Designing a minibinder against a Fusarium BTB domain protein

The target is a BTB domain-containing protein from the Fusarium fujikuroi species complex, and the sequence here may be just one domain of it. The binder is a helical miniprotein of 64 residues.

Target sequence: MDFEPAVVKAMTLFLYCFDYESPADSSAMMFHAKVYQIADKYDIEALKRLAAMKYRTSIEAGWEMDSFPDAIALAYTITPSGDRGLRDIAVEITLKRLGKLMTQDTFCGMMRDNPEIAADIIRLTNRTCERVREYKCRTCTRVFLLGFPEFEEPYQLHYCPCCDTHHSSWRPEAGR

Starting binder: MDEKLKKAFVEALAEGEEALGKNTGMSKAEKLEVFRSVRKQLAKSGLFKELGDEFDRIEERLAA

Predicted structure:
Amino acid sequence: MDFEPAVVKAMTLFLYCFDYESPADSSAMMFHAKVYQIADKYDIEALKRLAAMKYRTSIEAGWEMDSFPDAIALAYTITPSGDRGLRDIAVEITLKRLGKLMTQDTFCGMMRDNPEIAADIIRLTNRTCERVREYKCRTCTRVFLLGFPEFEEPYQLHYCPCCDTHHSSWRPEAGR
Amino acid sequence: MDEKLKKAFVEALAEGEEALGKNTGMSKAEKLEVFRSVRKQLAKSGLFKELGDEFDRIEERLAA
């Protein structure tokens, strides 16, 4: 219900200027999440998209900052379960840095307090493992395991990692 | 609405009006149209009811 004055200013200025800036004396990650929230409340779809983009940029740059666990948790607090706009970003960036983040007491505490976030991370991890496929080189006949993100197809596999022979295409072995 | 939030909103409206006024690429009619769009969007929220006089004053300045 209650939005900070700076967040109200950001929404208002966006309506005039189609942009906003986070205040210098606050966490950018937290601020952009709150702008996403106010944009959703007032049905300003363009501001919602801009805030999500700025949220992504800020957590990519600031994942080591003290405010990072709070920014991840906030994405889940301020969005209903069907709104993945911030949650998918939060989970993606967290997974990239998970090894380091799990050494931090504050991050681990946040995960214990927010099991839904942990479940989403596990779900994304399982999806990545399911995309691992077995490939066989047509030249040296060696077999190797490769996984590609959903948006990157095996077309980027040009050279056998074992014999360095070039192939213009690769098919996974008949794995089912 | 909280008095702090109302004050911040009035200040943000004034800041937006100043930025709009400085835009040399827009005609007076175009600037007025932008403000009317801002006013329409904010009317959906109910905030308009508390700020109606302020919106009226801004619109008068842009039309002059």

The site lies near the target's N-terminus. Helices supply P5, V8, K9, M11, T12, L13, L15, Y16, C17, K41 and Y42, and loops supply F3, D43 and I44. All structures and effects on binding here come from a computational model, and none is measured. Each candidate makes one change to the template, meaning the best design so far. The first template is the starting binder, which the model cannot place reliably on the target.

The first candidate changes S to H at position 45, in a binder loop, and is predicted to improve binding. The binder now has a defined placement, with H45 lying against target Y42 and D43 and hydrogen bonding to the backbone of that tyrosine. Histidine reaches farther than serine and combines a flat ring with polar nitrogens, which probably suits this partly aromatic, partly polar spot. This candidate becomes the template.

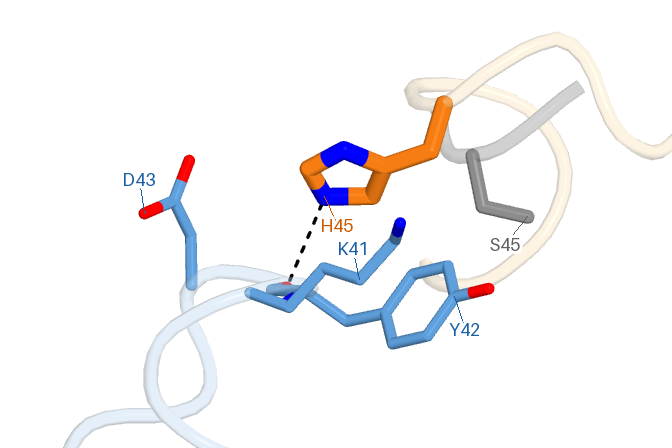
S to H at binder position 45, with the old side chain in gray, the new one in orange, and target K41, Y42 and D43 in blue. Here and below, any dashes link polar atoms that lie close in one sampled model; the text goes by what most predictions agree on, which may be fewer bonds.

With L to N at position 42, in helix 2, predicted binding is far weaker. The leucine rests on target L15, whereas the asparagine variant has no dependable binding mode. A polar amide is likely a poor partner for that hydrophobic side chain. The template keeps L42.

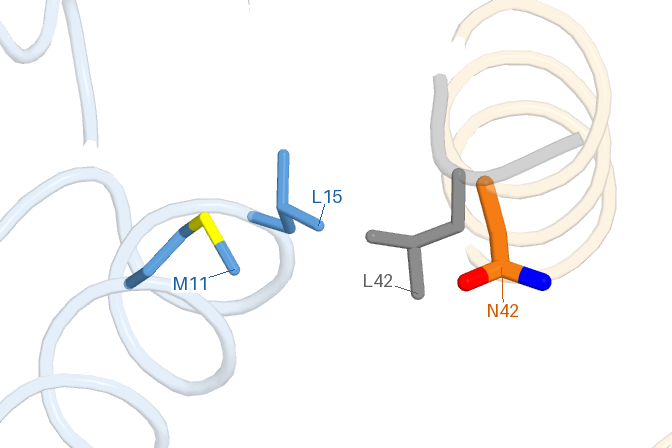
L to N at binder position 42, with target M11 and L15.

Changing L to I at position 5, in helix 1, is predicted to be roughly neutral. Leucine only grazes target F3 and V8, while isoleucine sits against V8 and the binder shifts. Binder F9 trades target V8, M11 and Y42 for T12, binder A12 meets target L13, and binder G21 gains a backbone-to-backbone hydrogen bond with target Y16. Gains and losses seem to cancel, and L5 stays.

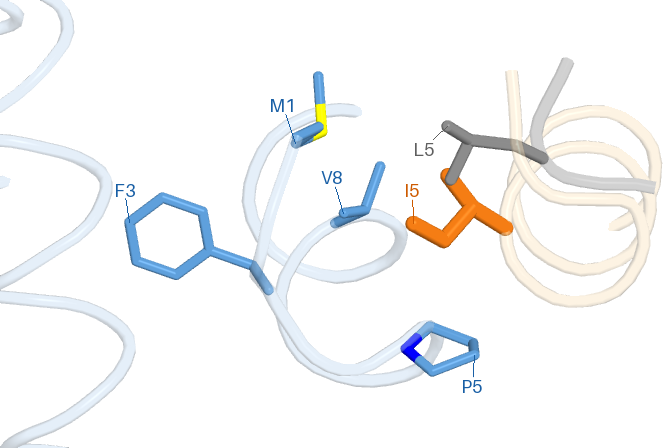
L to I at binder position 5, with the old binder overlaid on the new pose and target M1, F3, P5 and V8 drawn.

G to I at position 16, in helix 1, is predicted to destabilize the complex severely. The glycine just brushes target Y16, and with isoleucine the model no longer settles on a placement. Having no side chain may let the helix approach the tyrosine closely, in which case a branched residue would get in the way. The change is dropped.

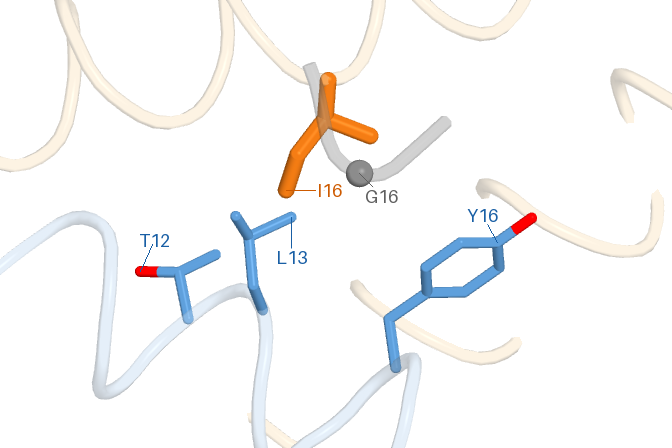
G to I at binder position 16, with target T12, L13 and Y16.

The candidate with G to F at position 16 scores below the template. Glycine's light contact with target Y16 again gives way to an uncertain binding mode. Phenylalanine could in principle stack with a tyrosine, but there appears to be too little room, although the penalty is smaller than for isoleucine. G16 is retained.

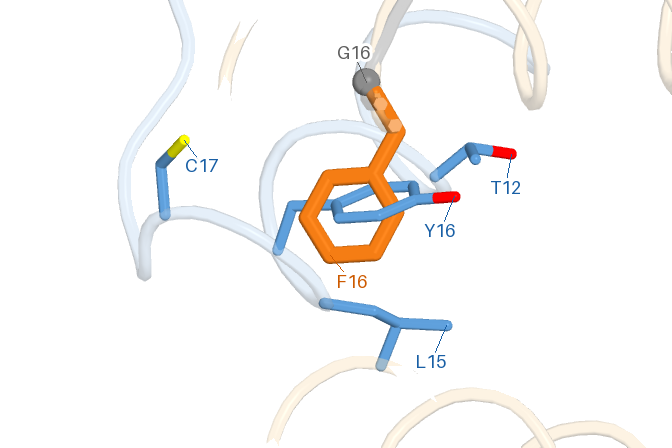
G to F at binder position 16, with the variant overlaid on the earlier pose and target T12, L15, Y16 and C17 drawn.

Changing H to N at loop position 45 is predicted to impair binding. Histidine provides both the backbone hydrogen bond to target Y42 and packing against target Y42 and D43, and the asparagine variant cannot be placed with confidence. Asparagine and serine can both form hydrogen bonds, so the ring's shape or reach is probably what sets histidine apart. H45 stays.

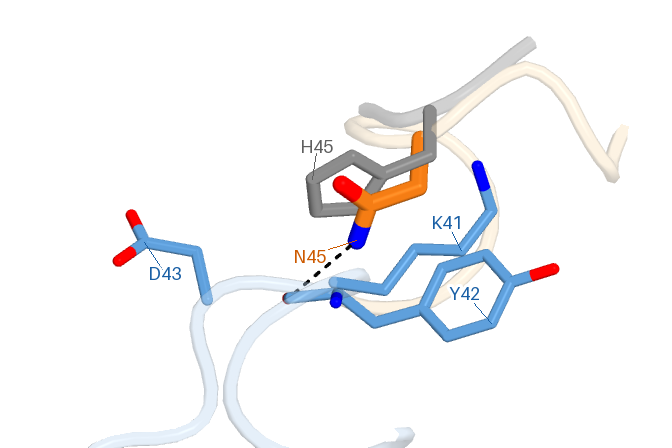
H to N at binder position 45, with target K41, Y42 and D43.

F to M at position 35, in helix 2, is predicted to be strongly deleterious. The phenylalanine lies against target Y16, and no reliable arrangement emerges with methionine. Both residues are hydrophobic, which suggests that the tyrosine is better served here by a rigid aromatic surface than by a flexible chain. The template is unchanged.

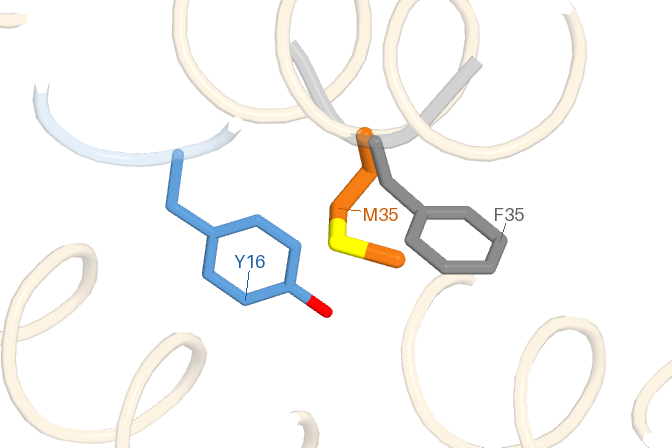
F to M at binder position 35, with target Y16.

With L to F at position 42, the candidate scores about level with the template. Phenylalanine contacts target L15 just as leucine does. Taken with the asparagine result, this suggests that the position needs hydrophobic character but has some latitude in size and shape. Leucine is kept.

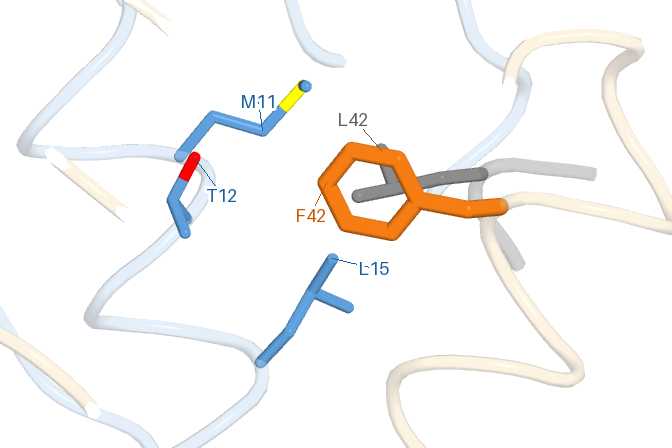
L to F at binder position 42, with target M11, T12 and L15.

Changing L to I at position 20, in helix 1, is predicted to stabilize the complex. Both isomers rest against target Y16, so the contacts alone do not explain the gain. Branching closer to the backbone may simply fit the ring better. I20 joins H45 in the template.

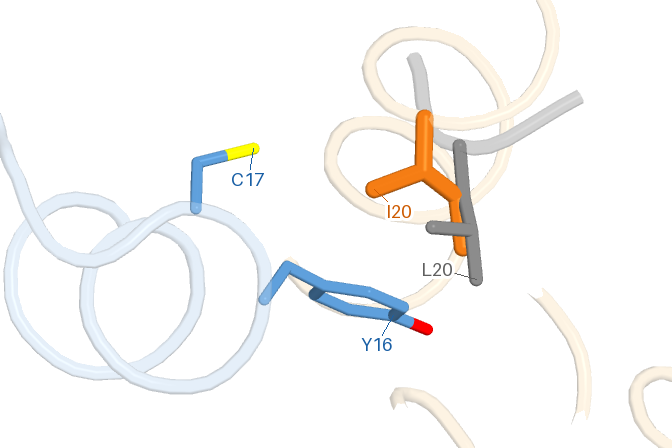
L to I at binder position 20, with target Y16 and C17.

For V to A at position 34, in helix 2, predicted binding is much weaker. Valine reaches target Y16, but alanine makes no consistent contact with the target. Trimming the side chain probably opens a gap in the hydrophobic wall around the tyrosine. V34 remains.

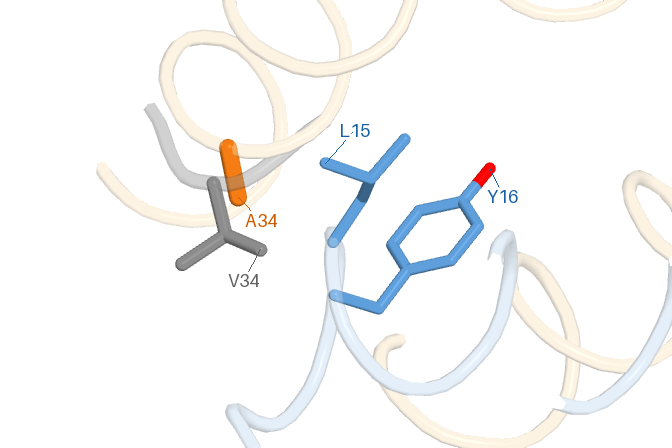
V to A at binder position 34, with target L15 and Y16.

A to N at position 8, in helix 1, is predicted to be deleterious. Alanine nestles against target P5 and V8, and asparagine touches the same residues, so no lost contact accounts for the result. One plausible cost is stripping water from an amide to set it on a nonpolar patch. The template keeps A8.

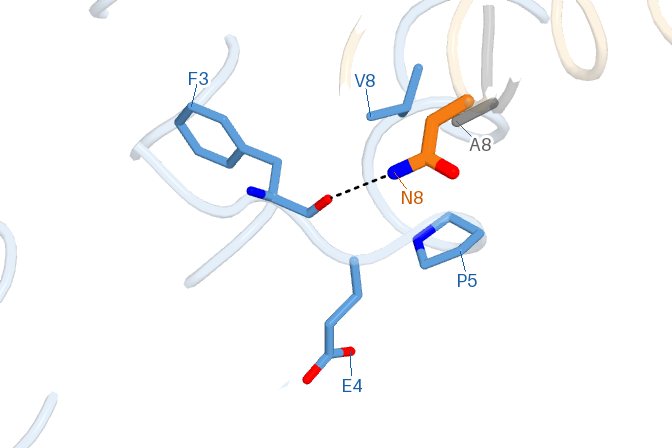
A to N at binder position 8, with target F3, E4, P5 and V8.

The candidate with E to Y at position 17, in helix 1, scores far below the template. The glutamate only skims target Y16, yet with tyrosine the binder has no well-defined placement. So slight a contact does not explain so large a drop, though a bulky ring might crowd this region. E17 is left in place.

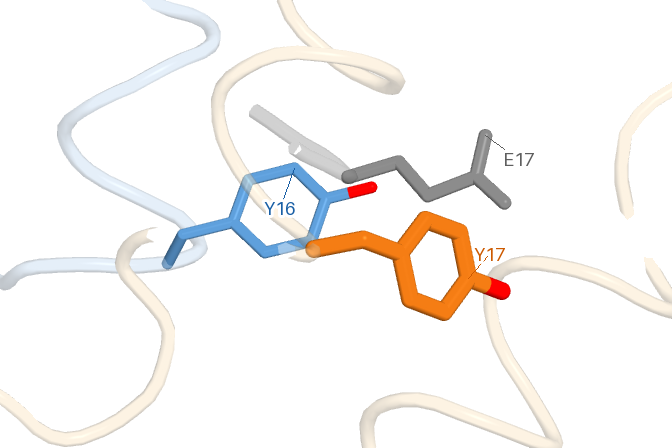
E to Y at binder position 17, with target Y16.

With D to S at position 2, in the binder's N-terminal loop, predicted binding is stronger. The binder's aspartate sits close to target D2, bringing negative charges together. Serine is uncharged and hydrogen bonds to target D2 instead. Relief of repulsion, the new bond or both could be responsible, and S2 is carried forward.

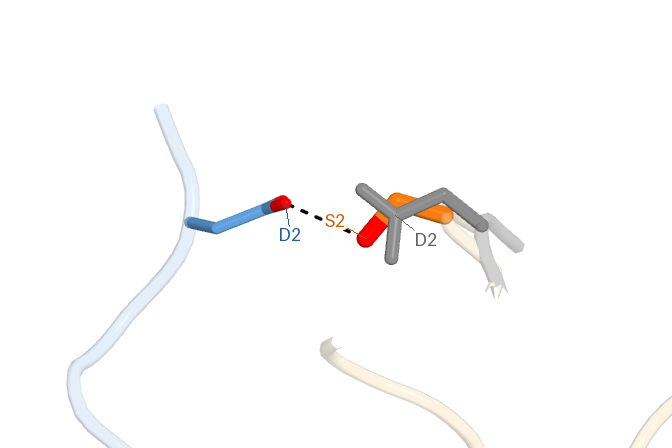
D to S at binder position 2, with target D2.

On this updated template, A to N at position 8 is predicted to impair binding. Asparagine keeps alanine's contacts with target P5 and V8, and this time adds a hydrogen bond to the backbone of target F3. That bond apparently does not repay the cost of a larger, polar group on this patch, a reminder that an extra hydrogen bond need not be a net gain. Alanine stays.

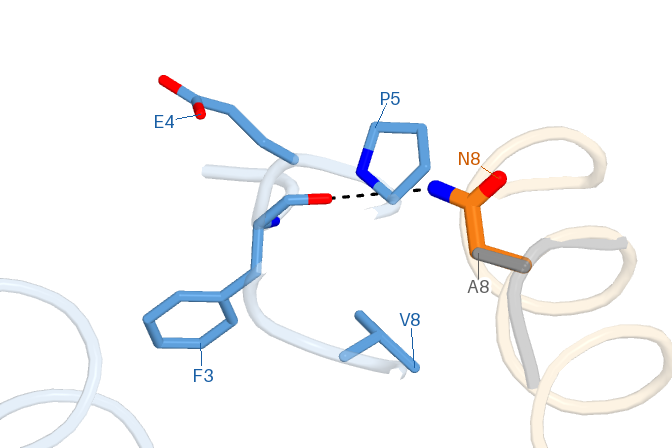
A to N at binder position 8, shown beside target F3, E4, P5 and V8.

Changing A to L at position 19, in helix 1, is predicted to destabilize the complex. Alanine hardly reaches target C17, while leucine makes full contact with it and the binder moves. Binder L5, F9 and A12 gain contacts with target V8, T12 and L13, respectively. However, binder F9 leaves target V8 and M11, and binder S2 loses its hydrogen bond to target D2. The local gain seems to cost more elsewhere, so A19 is retained.

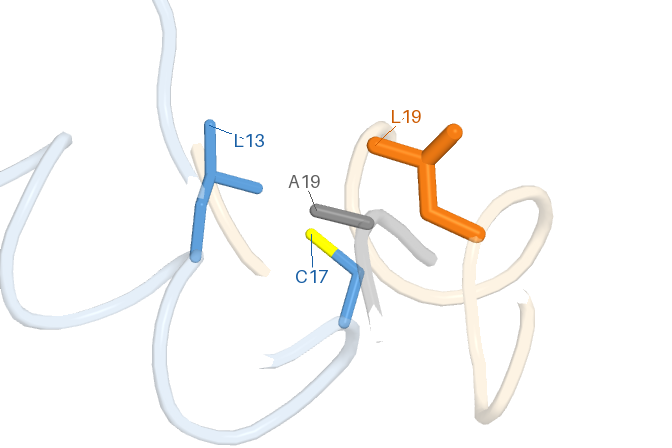
A to L at binder position 19, with the old binder overlaid on the new pose and target L13 and C17 drawn.

G to L at position 16 is predicted to impair binding greatly. In this template the glycine lightly touches target L13 and Y16, and with leucine the placement becomes unreliable. Isoleucine, phenylalanine and leucine differ in shape yet all score below glycine, which points to a shortage of space. The change is discarded.

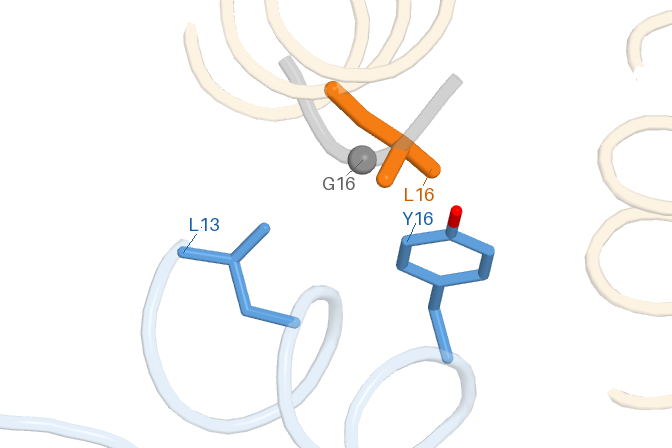
G to L at binder position 16, with target L13 and Y16.

With V to A at position 38, in helix 2, predicted binding is far weaker. Valine spans target L15 and Y16, whereas alanine reaches only L15. As at position 34, shortening a valine removes a contact with the tyrosine, suggesting that close packing around this ring matters a great deal. V38 stays.

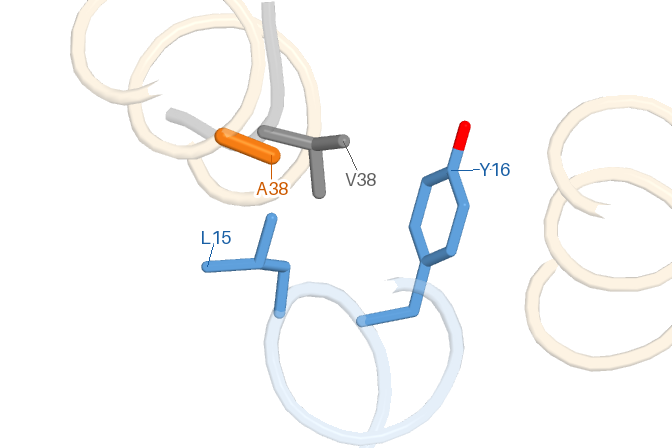
V to A at binder position 38, with target L15 and Y16.

L to I at position 47, in helix 3, is predicted to be beneficial. Leucine presses against target Y42, while isoleucine only brushes it and the neighboring binder residue F48 comes into contact with the tyrosine. The benefit may therefore be indirect, with isoleucine making way for an aromatic partner. I47 enters the template.

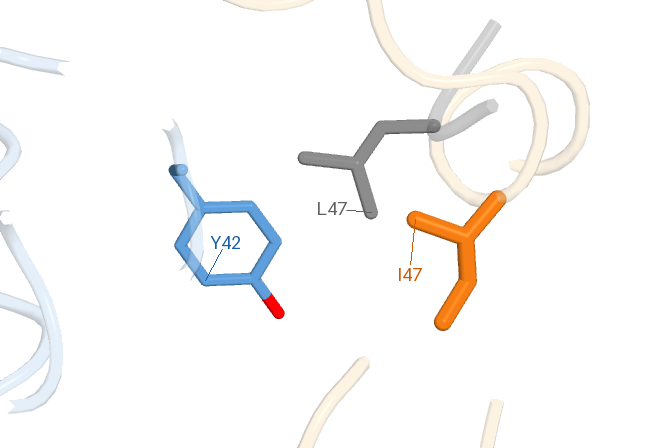
L to I at binder position 47, with target Y42.

The best design overall combines D to S at position 2, L to I at position 20, S to H at position 45 and L to I at position 47. It scores far above the starting binder, and its interface is predicted with confidence.

Final binder: MSEKLKKAFVEALAEGEEAIGKNTGMSKAEKLEVFRSVRKQLAKHGIFKELGDEFDRIEERLAA

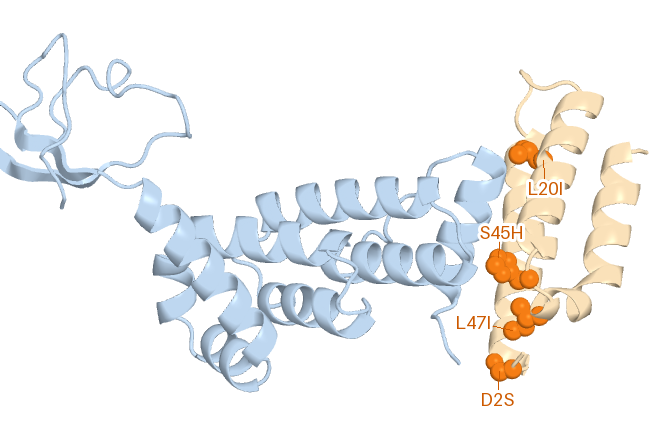
The whole final complex, with the target in pale blue, the binder in pale orange and the side chains that differ from the start as orange spheres.

Above all, the predictions favor a snug hydrophobic setting for target Y16 and L15. Binder I20, V34, F35 and V38 surround the tyrosine, and the backbone of binder L13 hydrogen bonds to it. Binder V38, Q41 and L42 cover target L15. Among the residues tried, the preferences are isoleucine at 20, valine at 34 and 38, an aromatic ring at 35, leucine or phenylalanine at 42, and glycine at 16.

Around target Y42, they favor histidine at binder position 45 for packing and a backbone hydrogen bond, with isoleucine at 47 and the rings of binder F9 and F48 against the tyrosine. Along helix 1, small A8 suits target P5 and V8. Binder A12 meets target V8, K9 and T12, and binder E15 forms a salt bridge with target K9, though neither position is tested by a change. Uncharged serine is preferred to aspartate at binder position 2, even though its hydrogen bond is not among the final design's main contacts.

The predictions argue against adding bulk at binder positions 16, 17 and 19, placing asparagine at 8, 42 or 45, shortening the valines or giving up the ring beside target Y16, and setting a negative charge next to target D2.